A nanobody against a Bacteroidota WGR domain-containing protein

The target, a WGR domain-containing protein from Bacteroidota: MDRYRINFVCNKLPDQKTGLSGFKVGENYEGRAFNGLFEINAKWGSGNESKLISKSLFDEYFELVQENQYVKNSA

The starting binder, a nanobody (VHH): QVQLQESGGGLVQAGGSLRLSCTYSGQTDNLFAMGWFRQAPGKERETVATINLDSGTPQYADAVKGRFTISRDNAKDTVYLEMNSLKPEDTAVYYCASLSGFSPEVISINWGQGTQVTVSS

Here is the predicted structure of the unmutated complex.
Amino acid sequence: MDRYRINFVCNKLPDQKTGLSGFKVGENYEGRAFNGLFEINAKWGSGNESKLISKSLFDEYFELVQENQYVKNSA
Amino acid sequence: QVQLQESGGGLVQAGGSLRLSCTYSGQTDNLFAMGWFRQAPGKERETVATINLDSGTPQYADAVKGRFTISRDNAKDTVYLEMNSLKPEDTAVYYCASLSGFSPEVISINWGQGTQVTVSS
Repeated sequence: MDRYRINFVCNKLPDQKTGLSGFKVGENYEGRAFNGLFEINAKWGSGNESKLISKSLFDEYFELVQENQYVKNSA
Repeated sequence: QVQLQESGGGLVQAGGSLRLSCTYSGQTDNLFAMGWFRQAPGKERETVATINLDSGTPQYADAVKGRFTISRDNAKDTVYLEMNSLKPEDTAVYYCASLSGFSPEVISINWGQGTQVTVSS
């Protein structure tokens, strides 16, 4: 069963007490969403640690990047 | 960081048993659960079993219920996975993981290096 890959942007630096470090405001990141939770890491694919957070916490600091829906004409 | 050391993997015939061990140490102040996860070649990592460190309550993936048992030895800061009635489908790298509550809505997952389990038919 595939996990959903997501792209997101950091809108606000997380408070240090959350442990969500290494993000920069305005930068884009990749993560995964499954089972209603978000698995994120500022250095995706590095280290032996990941963070699993709720949607409410995700929405407090991050926003999913939705590509513009302009579709190129195809044959 | 929580430091994790797995051991106990190996080669076993179908129907056999293995016991995996994971010793945890380091920054354990917020550690509330431990778990075993596995990843077979070409597949996504999946949950096998978890144990709450306060209550001792285990949880299991459906595929291992009745065959695997997770337990904890508080005196040794060690969790175990007893694997019985092993099948070739259980062949995977097994990872110990620690689950720490860093804040009310953030779980930090620290992953071990993994130990290979191979079940031959």

Positions are numbered sequentially, not by an antibody scheme. The site centered on a target strand running from E49 to S54. The binder's CDR3 lay alongside it, with backbone hydrogen bonds from I107 to target L52 and from I109 to target S50. In the binder's framework, W111 bonded to target N48 and S50, and R45 formed a salt bridge with target E39.

Every structure and every effect of a sequence change described here was computed, not measured. Each design was made from, and compared with, the best so far, called the incumbent.

1. The first substitution was I to K at binder position 109 in CDR3, where isoleucine packed against target L52 and bonded to the S50 backbone. In simulations of the complex, the variant was predicted to bind far less favorably than the starting design. No reliable pose emerged. Trading a hydrophobic contact for a charge probably cost too much in these surroundings.

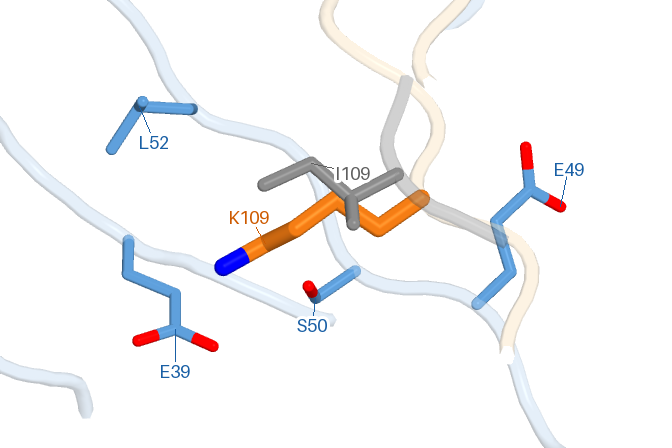
I to K at 109, laid onto the earlier pose near target E39, E49, S50 and L52, with the old side chain gray, the new one orange and target residues blue. Dashes in these pictures mark polar contacts in a single prediction; the text counts only contacts that most of the models share.

2. Next came S to T at 108, where the CDR3 serine hydrogen-bonded to target E49 and K51 and packed against K51. This left the predicted hold on the target tighter, and the design became the incumbent. Threonine kept the bond to K51 and, though it lost the one to E49, packed against both. Its extra methyl likely added contact, and its branched shape suits a strand.

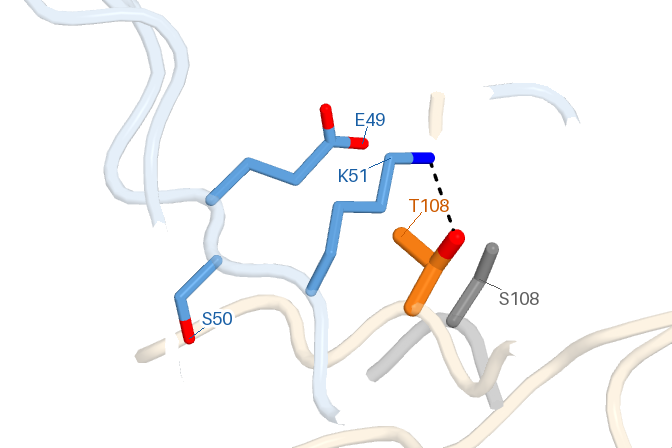
S to T at 108, with target E49, S50 and K51.

3. I to K at 109 was tried beside the new threonine, again removing the isoleucine that rested on target L52. This binder was predicted to stick far worse than the incumbent. Its placement was uncertain, so T108 evidently did not make up for the exchange.

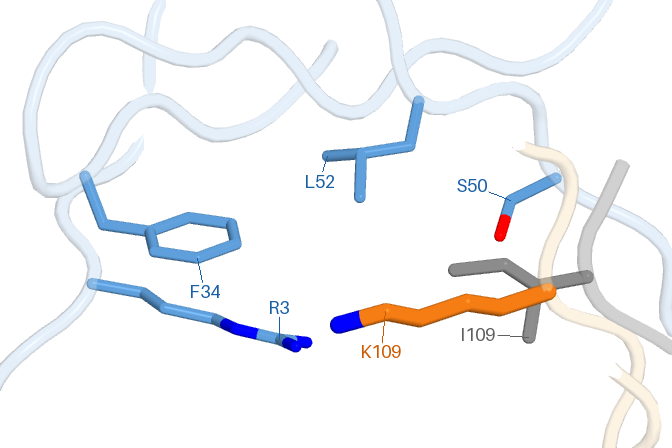
I to K at 109, laid onto the earlier pose near target R3, F34, S50 and L52.

4. T to D at 108 replaced the residue touching target E49 and K51. Here the substitution sharply lowered predicted binding, and the complex could not be modelled with confidence. Aspartate might have paired with K51, but repulsion from E49 and a poor fit to strand geometry plausibly outweighed that.

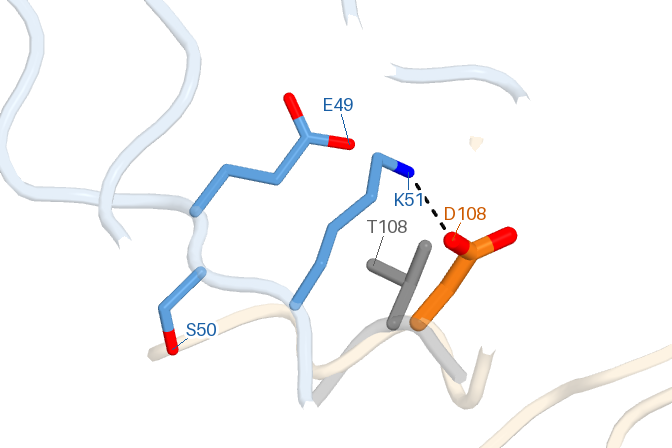
T to D at 108, with target E49, S50 and K51.

5. I to W at 107 altered the CDR3 residue whose backbone bonded to target L52. In simulations, the variant was predicted to bind less favorably than the incumbent and had no dependable pose. A backbone bond needs no particular side chain, but the large indole may have disturbed the alignment of the two chains.

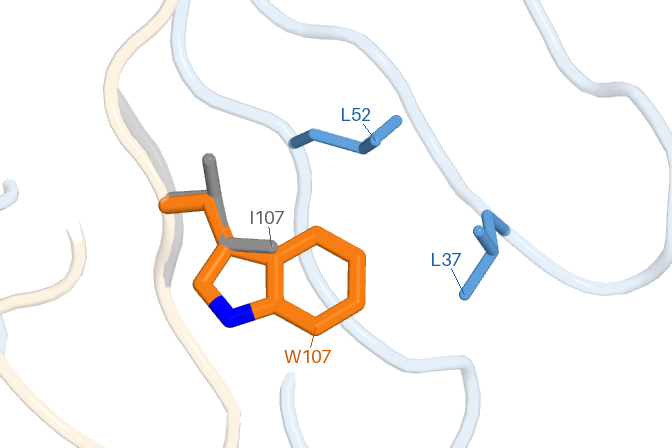
I to W at 107, with target L37 and L52.

6. This design combined I to Y at 107, T to K at 108 and I to Y at 109, the stretch that contacted target E49 through L52. Together they left the predicted hold looser. With no trustworthy pose and three simultaneous changes, no single substitution could be blamed.

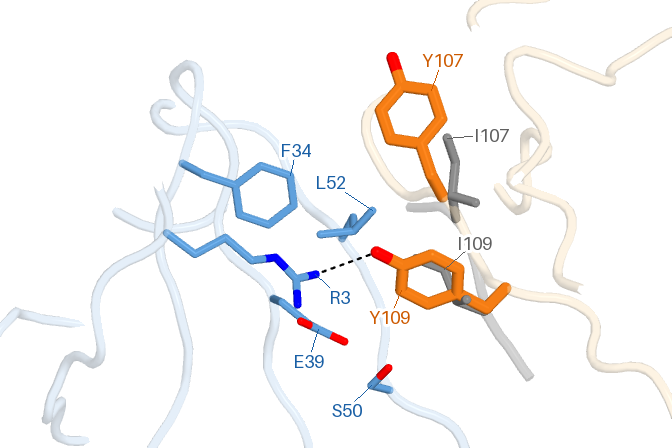
I to Y at both 107 and 109, with target R3, F34, E39, S50 and L52.

7. E to D at 105 shortened a CDR3 glutamate that, in the incumbent, only grazed target L52, I53, S54 and L57. This binder was predicted to stick better and became the incumbent. Aspartate packed against L57, suggesting that a shorter side chain with the same charge sat more snugly at this helical end of the site.

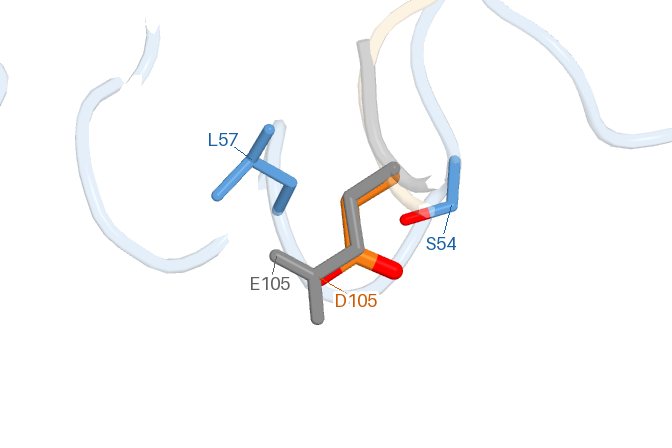
E to D at 105, with target S54 and L57.

8. I to K at 109 returned, now alongside D105 and T108, with the isoleucine still meeting target S50 and L52. Here it greatly lowered computed binding. The pose was again unresolved, and neither retained substitution appeared to offset the lost hydrophobic packing.

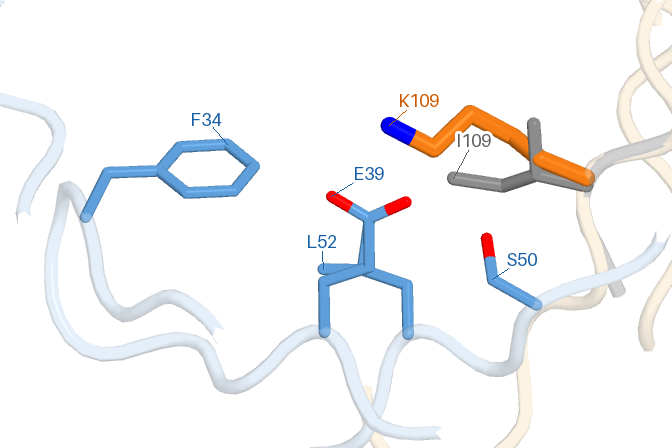
I to K at 109, laid onto the earlier pose near target F34, E39, S50 and L52.

9. I to F at 107 replaced an isoleucine that now packed against target L52 as well as bonding to its backbone. In simulations, the variant was expected to bind far less favorably than the incumbent, and no convincing pose emerged. As with tryptophan, an aromatic ring seemed the wrong shape for this spot, despite being hydrophobic.

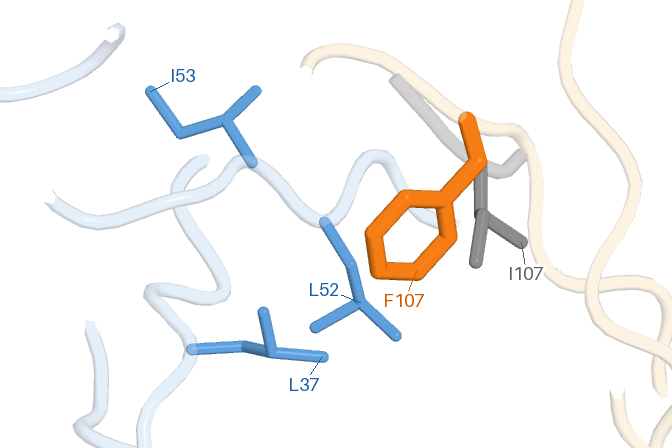
I to F at 107, with target L37, L52 and I53.

10. T to E at 108 removed the threonine that packed against target E49 and hydrogen-bonded to K51. It left the predicted hold much looser, with no settled pose. The extra reach over aspartate did not help, consistent with an acid being unwelcome beside E49.

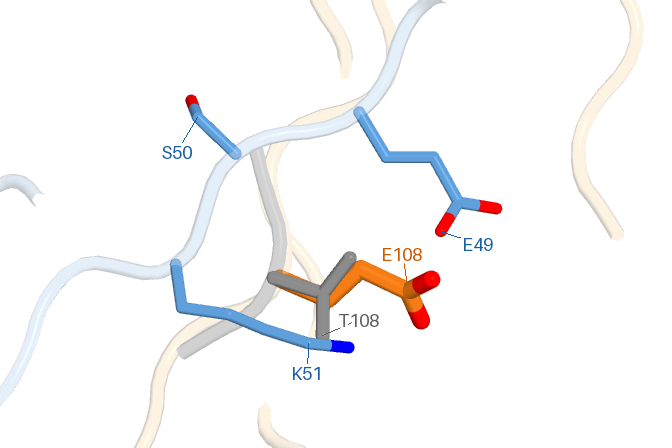
T to E at 108, with target E49, S50 and K51.

11. N to G at 30 changed a CDR1 residue with no persistent target contact. This binder was predicted to stick about as well as the incumbent, which stayed. Glycine made no lasting contact either. Binder V106 lost its packing against target T18, apparently at little cost.

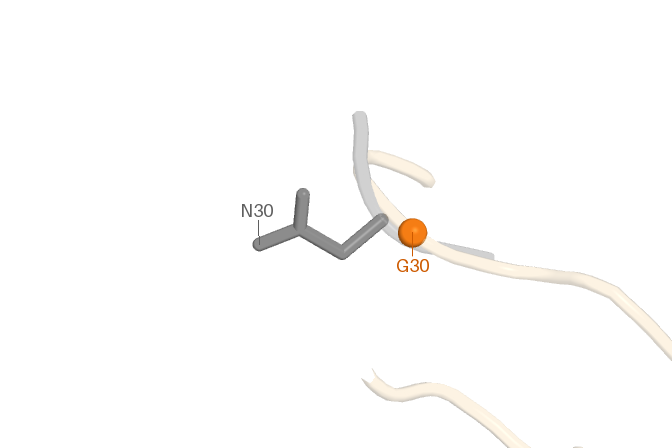
N to G at 30, with no target residue close enough to draw.

12. This design joined L to I at 53 and P to A at 58, both CDR2 positions without stable target contact, with I to K at 109, where isoleucine lay against target L52. Here the combination steeply lowered predicted binding and gave no credible pose. That resembled lysine alone, although the CDR2 effects could not be separated.

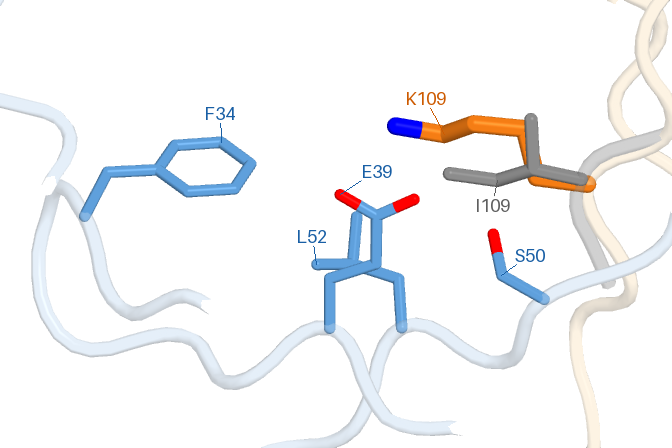
I to K at 109, laid onto the earlier pose near target F34, E39, S50 and L52.

13. I to L at 107 swapped the residue bonding and packing with target L52 for its isomer. In the modelled complex, the variant was predicted to bind far less favorably than the incumbent. Yet leucine kept both interactions, and the only loss was a backbone hydrogen bond from binder R45 to target R3. The contacts hardly explain so large a drop; isoleucine's branch near the backbone may help hold the strand's shape.

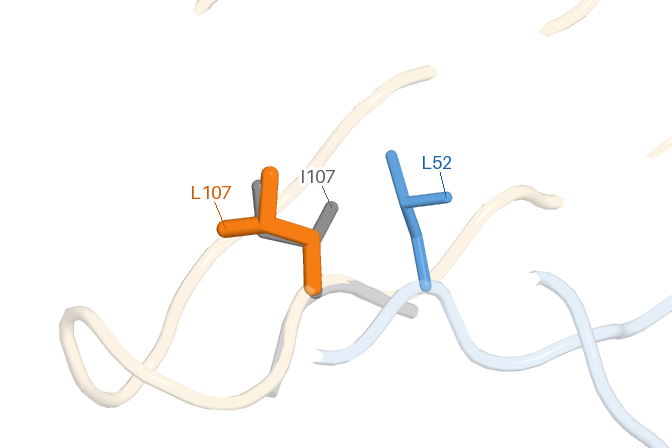
I to L at 107, with target L52.

14. I to G at 107, T to V at 108 and N to H at 110 came together. The old residues had met target L52, met E49 and K51, and brushed N48 and E49, respectively. The changes left the predicted hold far looser and the pose undetermined. Glycine's flexibility or the missing threonine hydroxyl could have contributed, but neither was isolated.

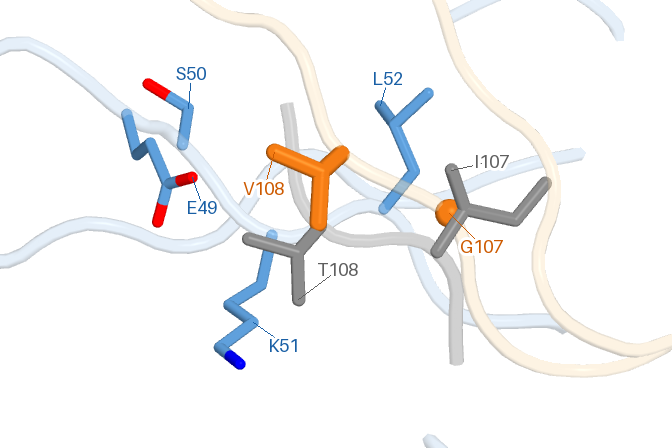
T to V at 108 and I to G at 107, with target E49, S50, K51 and L52.

15. D to R at 105 reversed the charge of the residue packed against target L57. This binder was predicted to stick worse than the incumbent. Arginine kept that packing and gained a salt bridge with target E60, but binder R45, V106 and I109 lost contacts with target R3, T18 and L52, respectively. The long side chain may have shifted the binder, costing more than the bridge returned.

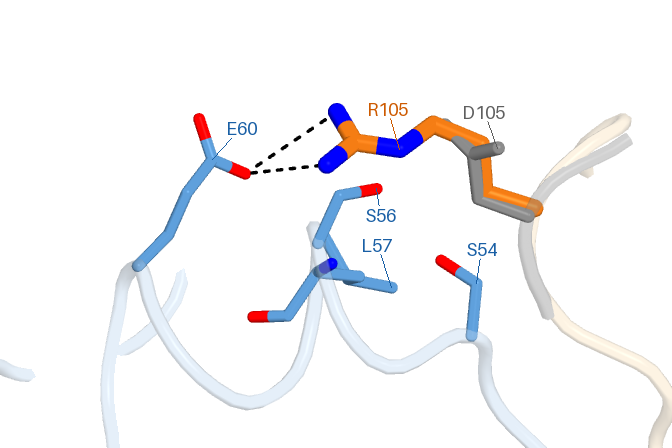
D to R at 105, with target S54, S56, L57 and E60.

16. This design combined D to G at 54 in CDR2, L to F at 99 in CDR3 and I to K at 109. Of the old residues, only I109 had steady contacts, with target S50 and L52. Here the substitutions raised predicted binding, and all three passed into the new incumbent. G54 stayed clear of the target, while F99 packed against L52. K109 kept the S50 backbone bond and formed a salt bridge with target E39, despite the like charge of nearby R3. Binder N110 gained hydrogen bonds to target N48 and E49. Against that, binder R45 lost its bond to R3 and neared the positive R32, V106 left T18, and W111 lost its bond to S50. Perhaps F99 took over the packing on L52, making lysine affordable, but no design tested F99 or G54 separately.

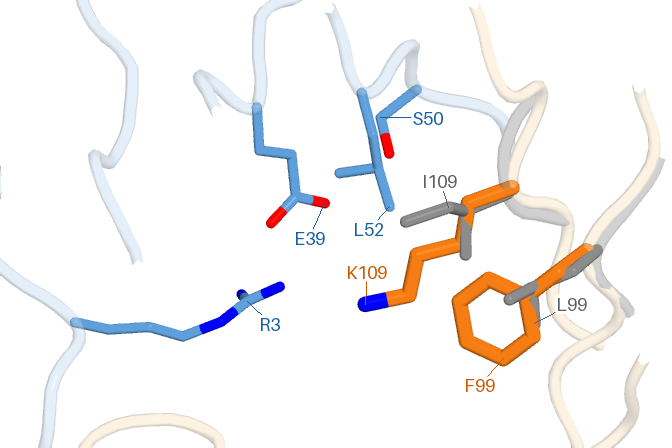
I to K at 109 and L to F at 99, with target R3, E39, S50 and L52.

17. K to R at 109 exchanged the lysine that bridged to target E39 and bonded to S50. In simulations, the variant was predicted to bind far less favorably than the incumbent and lacked a reliable pose. The charge was unchanged, so the bulkier guanidinium may have fitted poorly near target E39 and R3.

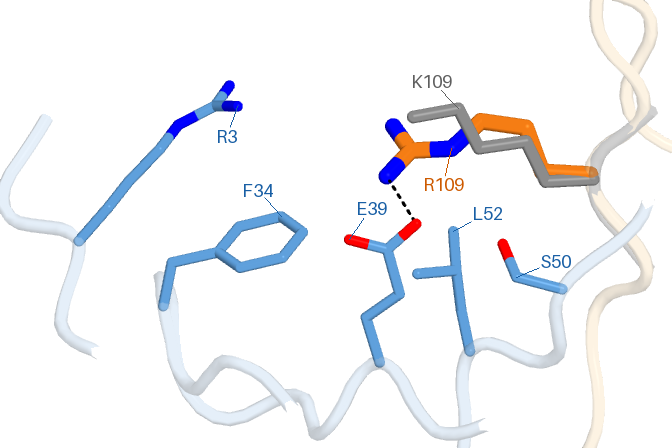
K to R at 109, with target R3, F34, E39, S50 and L52.

18. D to S at 29 altered a CDR1 residue with no sustained target contact. It left the predicted hold about as it was, and the incumbent stayed. Serine also remained off the interface, which probably explains the indifference.

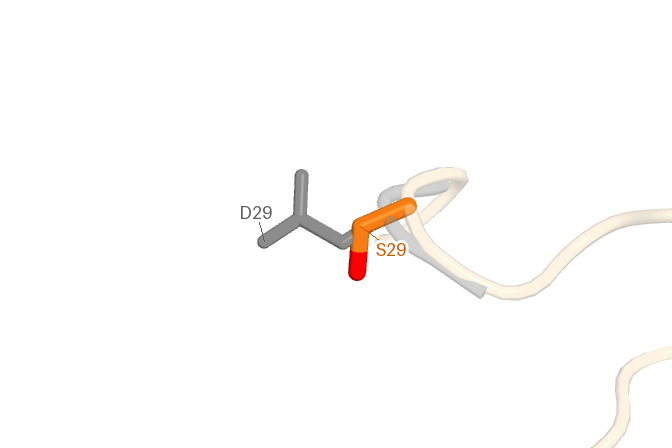
D to S at 29, with no target residue close enough to draw.

The best overall was design 16, carrying D to G at 54, L to F at 99, E to D at 105, S to T at 108 and I to K at 109. It was predicted to bind far better than the starting nanobody, with moderate confidence in the modelled interface.

Its sequence: QVQLQESGGGLVQAGGSLRLSCTYSGQTDNLFAMGWFRQAPGKERETVATINLGSGTPQYADAVKGRFTISRDNAKDTVYLEMNSLKPEDTAVYYCASFSGFSPDVITKNWGQGTQVTVSS

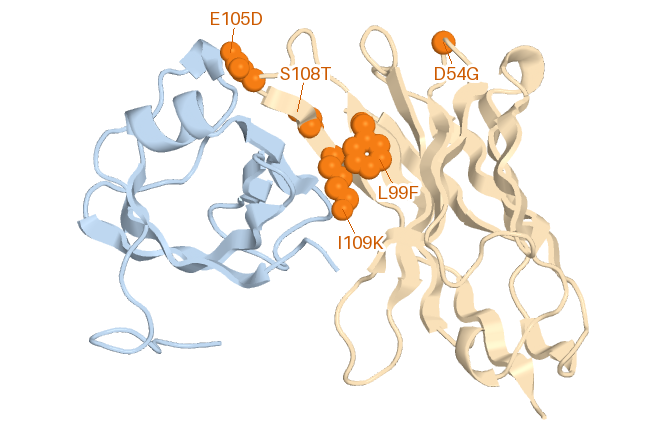
The whole final complex, with the target pale blue, the binder pale orange and side chains that differ from the start as orange spheres.

For this target, the predictions favor a CDR3 that pairs its backbone with target N48, S50, L52 and S54, through binder W111, K109, I107 and D105. They favor isoleucine at 107 against L52, a small neutral hydroxyl side chain, preferably threonine, at 108 between E49 and K51, and a short acid at 105, which hydrogen-bonded to S54 in the final model. Target L52 appears to want hydrophobic cover, from I109 or F99; lysine at 109 was favored only in the company of F99 and G54. Binder V106 on target I53, N110 on N48 and E49, and framework salt bridges from E44 to R5 and R32 and from R45 to E39 supported the modelled interface, though none was tested alone. The predictions argue against aromatics or leucine at 107, acids at 108, and arginine at 105 or 109, while the CDR1 substitutions at 29 and 30 made little difference.